The binder, an antibody Fv, covered a surface of a bacterial DUF1064 domain-containing protein made up mainly of β-strands, with adjoining loops and the end of a helix. This surface mixed nonpolar side chains with polar and charged ones.

Target sequence: MQIPKGWQTQSKPVARSRQSKYKNKTIECDGLKFDSVKEARRYRELKILERAGEIRELQTQYVFVLAESVRFSNEPRKKPALRYVADFVYIKNGCQVVEDVKSKISRSLAEYRIKKHLMMSVHGIEILEV

Starting design: VH: QVQLQESGPGLVKPSETLSLTCTVSGFSVTSFSSHWVRQAPGKGLEWLGVISPRGKTHYNTPFTSRLTISVDTSKNQFSLKLSSVTAADTAVYYCAREYLQYLDHWGQGTLVTVSS VL: EIVLTQSPDFQSVTPKEKVTITCRASQSVLKGLHWYQQKPDQSPKLLIKHISQLDSGIPSRFSGSGSGTDFTLTINSLEAEDAATYYCQQSLSFLSTFGQGTKLEIK

All structures and binding effects reported here were model predictions, and experiments might show something different. Residues are numbered sequentially along each chain, not by an antibody scheme. Each step was compared with the working design, the best variant up to that point.

## Step 1: light-chain Phe94→Leu

For the light-chain Phe94→Leu variant, predicted affinity stayed about level. This CDR-L3 position kept its backbone hydrogen bond to target Glu68 and its packing against Val122, while trading packing on Glu68 for Val65. The smaller nonpolar side chain seemed adequate, but the edit was not adopted.

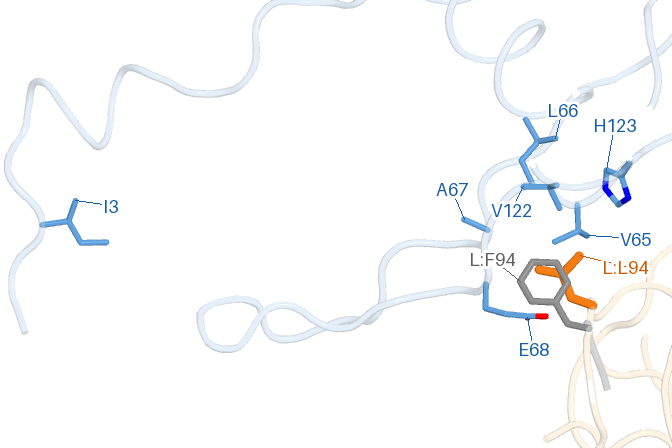
Light-chain Phe94→Leu, with the old side chain in gray, the new one in orange and target residues, including Val65, Glu68 and Val122, in blue. Throughout, dashed lines are the polar contacts of just the one model drawn; only those that persist from model to model count as bonds in the text.

## Step 2: light-chain Lys31→Trp and Lys49→His

The variant with light-chain Lys31→Trp and Lys49→His was predicted to bind worse. Lys31 in CDR-L1 had made no stable contact, whereas framework Lys49 had formed a salt bridge with target Glu57. The variant could not be placed reliably on the target. Loss of the bridge was a plausible cause, though the edits were not separated. Both were dropped.

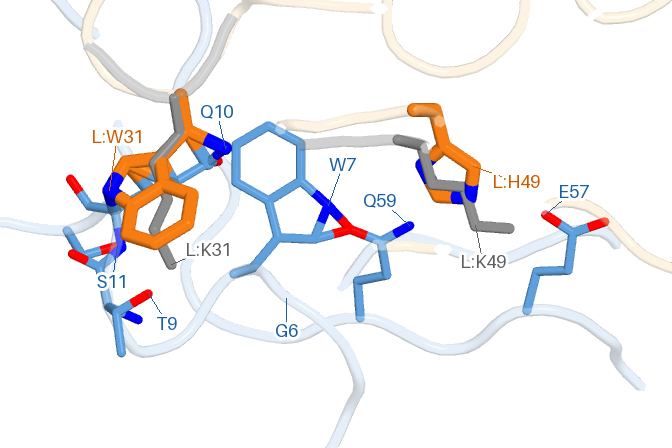
Light-chain Lys31→Trp and Lys49→His, with target Trp7, Thr9, Glu57 and Gln59.

## Step 3: light-chain Ser96→Ala

With light-chain Ser96→Ala, modelled binding persisted essentially unchanged. Neither residue at this CDR-L3 position engaged the target consistently, suggesting that the hydroxyl contributed little. Serine was retained.

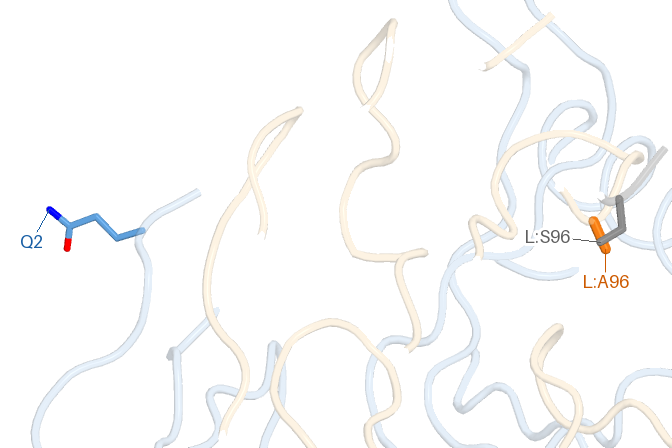
Light-chain Ser96→Ala, with target Gln2.

## Step 4: heavy-chain Tyr99→Phe

Predicted binding under heavy-chain Tyr99→Phe was preserved. The CDR-H3 ring still lay against target Glu57, Tyr90, Ile91 and Gln96, but removing its hydroxyl eliminated hydrogen bonds to the backbone of Glu57 and Tyr90. Heavy-chain Phe32 also lost contact with target Ile91. These interactions apparently offered little net benefit. The working design stayed as it was.

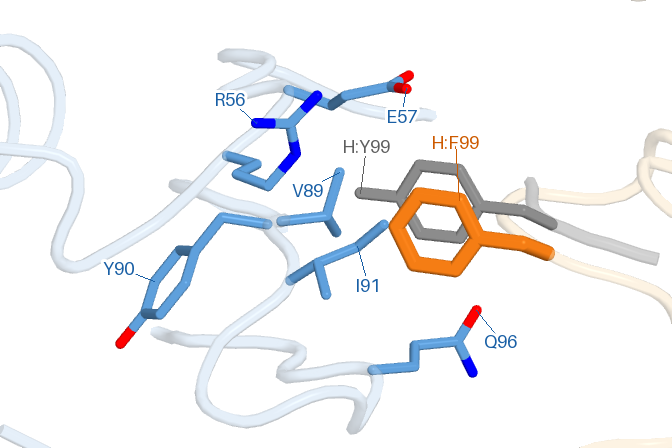
Heavy-chain Tyr99→Phe, with target Glu57, Tyr90, Ile91 and Gln96.

## Step 5: heavy-chain Leu100→Asn and light-chain Lys31→Arg

The form carrying heavy-chain Leu100→Asn and light-chain Lys31→Arg was predicted to grip the target less tightly. Leu100 in CDR-H3 had rested against target Gln59, Tyr62 and Val89, with its backbone hydrogen-bonded to Tyr62, while light-chain Lys31 had no regular partner. No dependable model of the new complex emerged. A polar amide may have suited this partly nonpolar patch poorly, but neither edit was tested alone. Neither was kept.

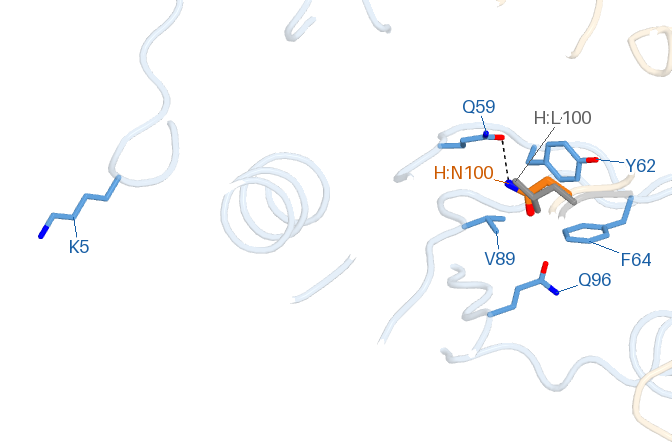
Heavy-chain Leu100→Asn, with target Gln59, Tyr62 and Val89.

## Step 6: heavy-chain Arg54→Val

For the heavy-chain Arg54→Val variant, computed affinity rose. Arginine in CDR-H2 had contacted target Met120 and Gly124 at the helix end, and valine reached only Gly124. Elsewhere, heavy-chain Phe27 gained packing against target Gly94, and heavy-chain Ser28 and Ser31 formed hydrogen bonds to the backbone of target Gly94 and Gln96, respectively. Light-chain Leu30 lost contact with target Arg83. The shorter side chain may have let CDR-H1 settle closer. The edit entered the working design.

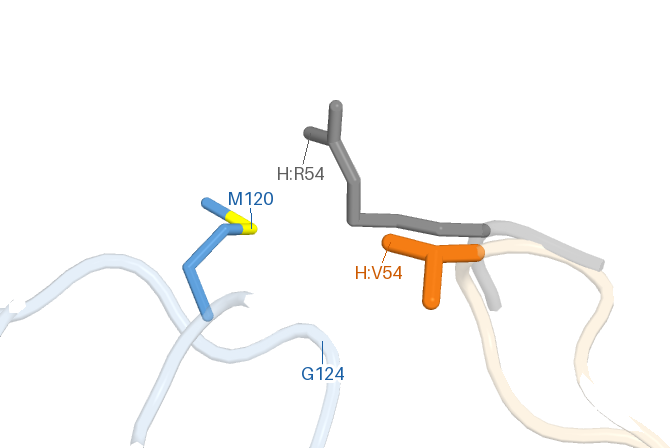
Heavy-chain Arg54→Val, with target Met120 and Gly124.

## Step 7: heavy-chain His58→Ser and Gln101→Asn

The variant with heavy-chain His58→Ser and Gln101→Asn was expected to bind better. Position 58 in CDR-H2 made no lasting contact before or after, and position 101 in CDR-H3 only grazed target Tyr62 in either form. The binder shifted on the target, but the contacts did not explain the gain or assign it to either edit. Both were carried forward.

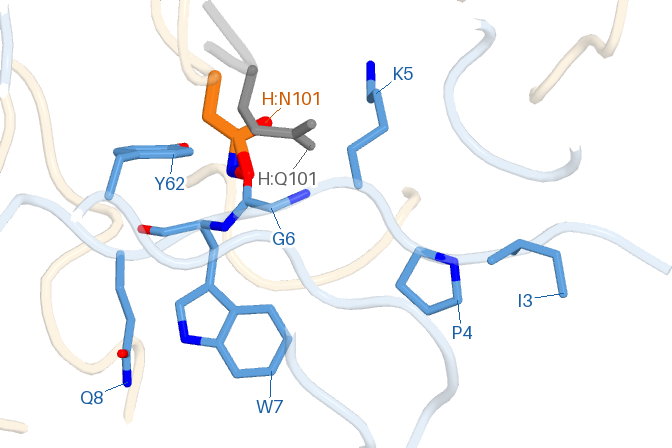
Heavy-chain Gln101→Asn, with target Ile3 through Gln8 and Tyr62.

## Step 8: heavy-chain Leu100→Lys

With heavy-chain Leu100→Lys, predicted binding deteriorated sharply. Leucine had packed against target Gln59, Tyr62 and Val89, and the lysine variant had no well-defined placement. Burying a charge is costly, which probably made lysine a poor fit for this patch. Leucine was retained.

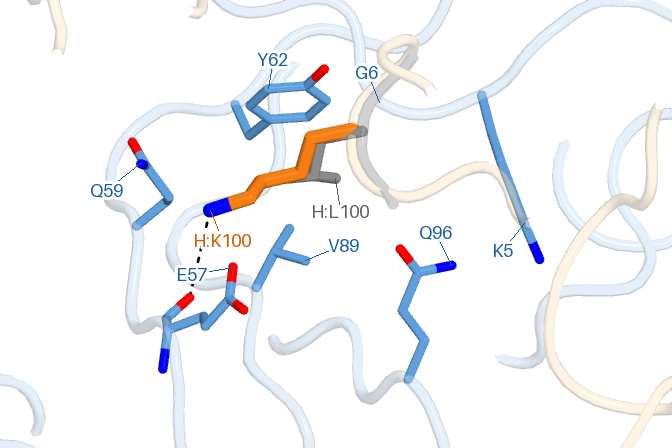
Heavy-chain Leu100→Lys, with target Gln59, Tyr62 and Val89.

## Step 9: heavy-chain Tyr99→Ile

Modelled binding under heavy-chain Tyr99→Ile was improved. Tyrosine had hydrogen-bonded to the backbone of target Glu57, Val89 and Tyr90 and packed broadly, whereas isoleucine touched only Ile91. As the binder repositioned, heavy-chain Leu100 gained packing on target Ile91 and a backbone hydrogen bond to Gln96, and heavy-chain Val54 regained contact with target Gly124. CDR-H1 gave up contacts with target Gly94 and Cys95. Since phenylalanine had been neutral in an earlier background, the benefit plausibly came from removing the bulky ring and letting neighboring residues reseat. The edit was adopted.

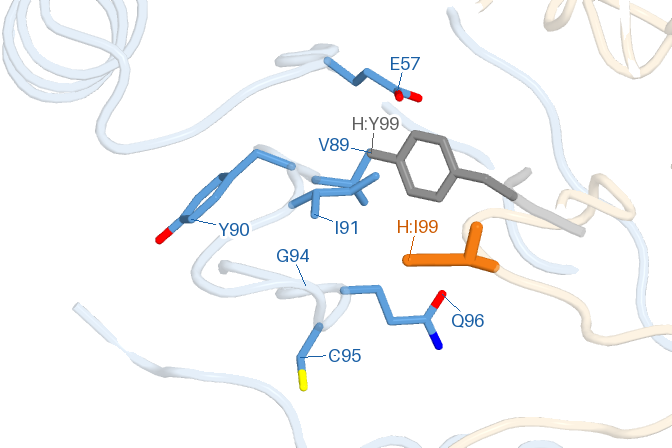
Heavy-chain Tyr99→Ile, with target Glu57, Val89, Tyr90, Ile91 and Gln96.

## Step 10: light-chain His50→Leu

The light-chain His50→Leu form gripped the target less tightly in the prediction. Histidine in CDR-L2 had both packed against and hydrogen-bonded to target Gln59 and Tyr62. Leucine kept only the packing, which suggested that the polar ring nitrogens mattered. Histidine stayed.

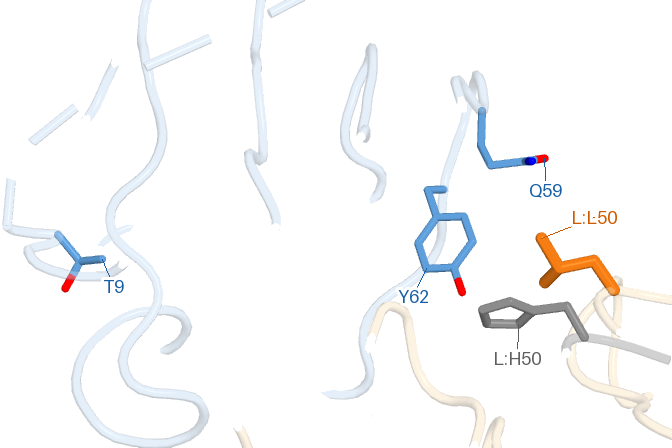
Light-chain His50→Leu, with target Gln59 and Tyr62.

## Step 11: light-chain Lys31→His

For the light-chain Lys31→His variant, predicted affinity remained roughly level. Lysine had by now come to touch target Thr9. In a shifted complex, histidine instead met target Tyr62 and Val63 and hydrogen-bonded to the Val63 backbone. The added contacts brought no evident advantage, and the edit was not kept.

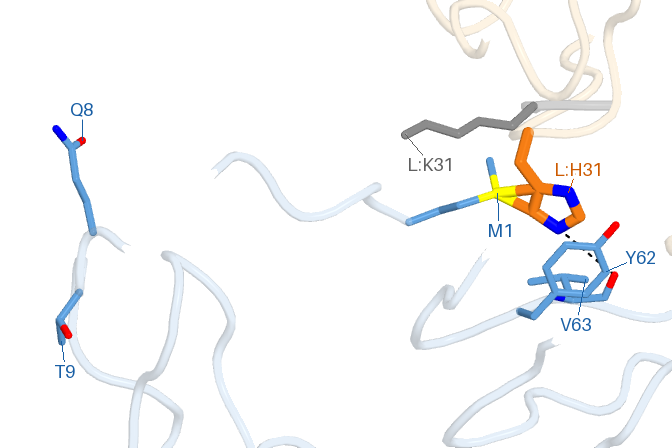
Light-chain Lys31→His, with target Thr9, Tyr62 and Val63.

## Step 12: light-chain Lys49→Tyr

The light-chain Lys49→Tyr variant was predicted to bind far worse. Tyrosine still lay against target Glu57 but could not replace the salt bridge. That charge pair apparently outweighed any repulsion between the lysine and nearby target Arg56, a reading consistent with step 2. Lysine was retained.

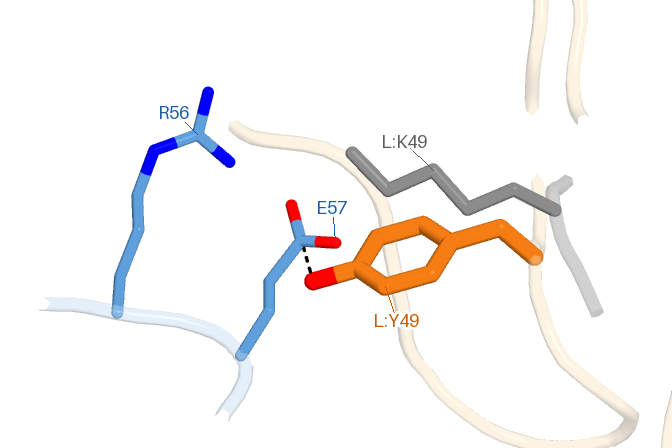
Light-chain Lys49→Tyr, with target Arg56 and Glu57.

## Step 13: heavy-chain Leu100→Asn and light-chain Lys31→Arg

When heavy-chain Leu100→Asn and light-chain Lys31→Arg were applied to the updated working design, computed binding deteriorated greatly. Asparagine made hydrogen bonds to target Tyr62 and Gln96 and touched Tyr62, but lacked leucine's packing against Trp7, Val89, Ile91 and Gln96. Arginine did not maintain lysine's contact with target Thr9, and light-chain His50 disengaged from target Gln59. In light of step 8, lost nonpolar packing was a likely contributor, although a role for the arginine could not be excluded. Both edits were discarded.

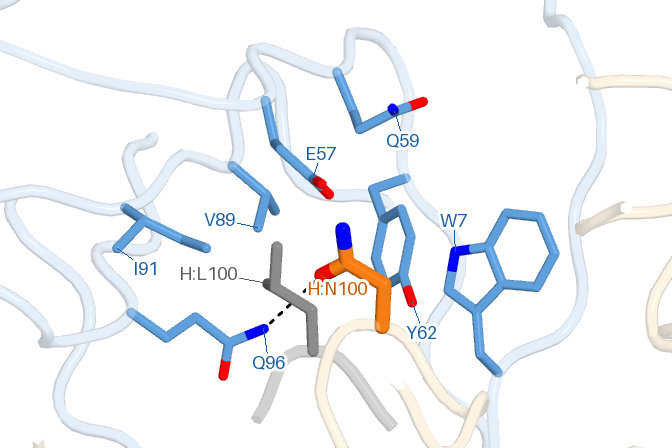
Heavy-chain Leu100→Asn, with target Trp7, Tyr62, Val89, Ile91 and Gln96.

## Step 14: light-chain Phe94→Leu

Predicted binding under light-chain Phe94→Leu was improved this time. Phenylalanine had contacted target Ile3, Lys5, Val65 through Glu68 and Val122. Leucine kept to Val65, Ala67 and Glu68 and preserved the backbone hydrogen bond to Glu68. The binder moved, bringing heavy-chain Ser52 against target His123. The contrast with step 1 suggested that the benefit depended on the edits adopted in between. Leucine joined the working design.

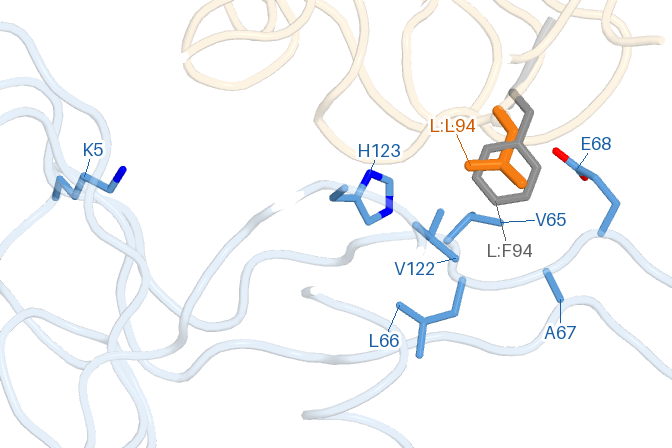
Light-chain Phe94→Leu, with target Val65, Ala67, Glu68, Val122 and His123.

## Step 15: heavy-chain Ser52→Gln

The heavy-chain Ser52→Gln form was modelled as holding the target less tightly. Both residues at this CDR-H2 position touched target His123. With glutamine, however, heavy-chain Leu100 lost its backbone hydrogen bond to target Tyr62, and light-chain Leu94 exchanged packing on target Glu68 for Val122. The longer side chain may have unsettled the adjacent loops. Serine was kept.

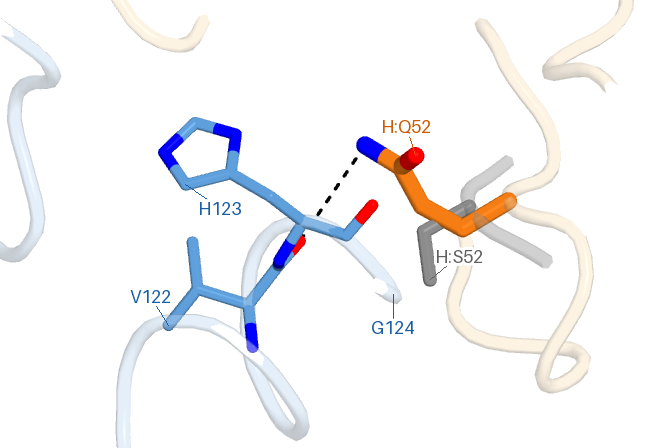
Heavy-chain Ser52→Gln, with target Val122, His123 and Gly124.

## Overall result

The best variant was the working design from step 14, carrying heavy-chain Arg54→Val, His58→Ser, Tyr99→Ile and Gln101→Asn together with light-chain Phe94→Leu. It was predicted to bind far better than the starting design, and its interface was modelled with confidence.

Final design: VH: QVQLQESGPGLVKPSETLSLTCTVSGFSVTSFSSHWVRQAPGKGLEWLGVISPVGKTSYNTPFTSRLTISVDTSKNQFSLKLSSVTAADTAVYYCAREILNYLDHWGQGTLVTVSS VL: EIVLTQSPDFQSVTPKEKVTITCRASQSVLKGLHWYQQKPDQSPKLLIKHISQLDSGIPSRFSGSGSGTDFTLTINSLEAEDAATYYCQQSLSLLSTFGQGTKLEIK

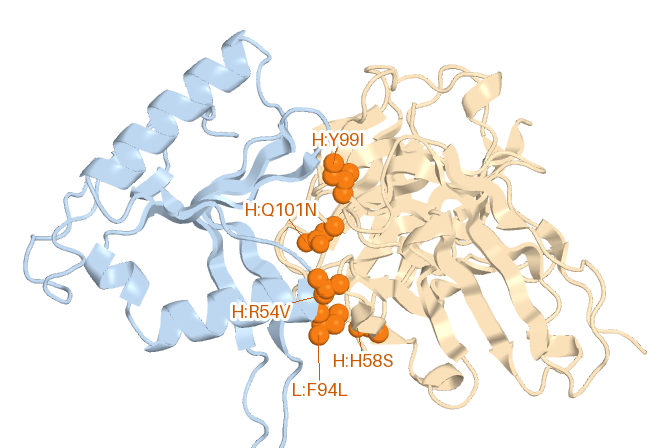
The whole final complex, with the target in pale blue, the binder in pale orange and side chains that differ from the start as orange spheres.

Against this target, the predictions favored a nonpolar leucine at heavy-chain 100, packed on target Val89 and Ile91 with its backbone bonded to Tyr62 and Gln96. They also favored a positive charge at light-chain 49 opposite target Glu57, and a hydrogen-bonding histidine at light-chain 50 beside target Gln59 and Tyr62. Around these anchors, compact aliphatic residues were preferred: valine at heavy-chain 54, isoleucine at heavy-chain 99 and, in the later background, leucine at light-chain 94. Heavy-chain Ser58 and Asn101 were supported only as a pair.

The predictions argued against a charged or, less certainly, polar residue at heavy-chain 100, loss of the charge at light-chain 49 or the hydrogen bonds at light-chain 50, and lengthening heavy-chain Ser52 to glutamine. Additional contacts at an edited position did not by themselves mean stronger predicted binding.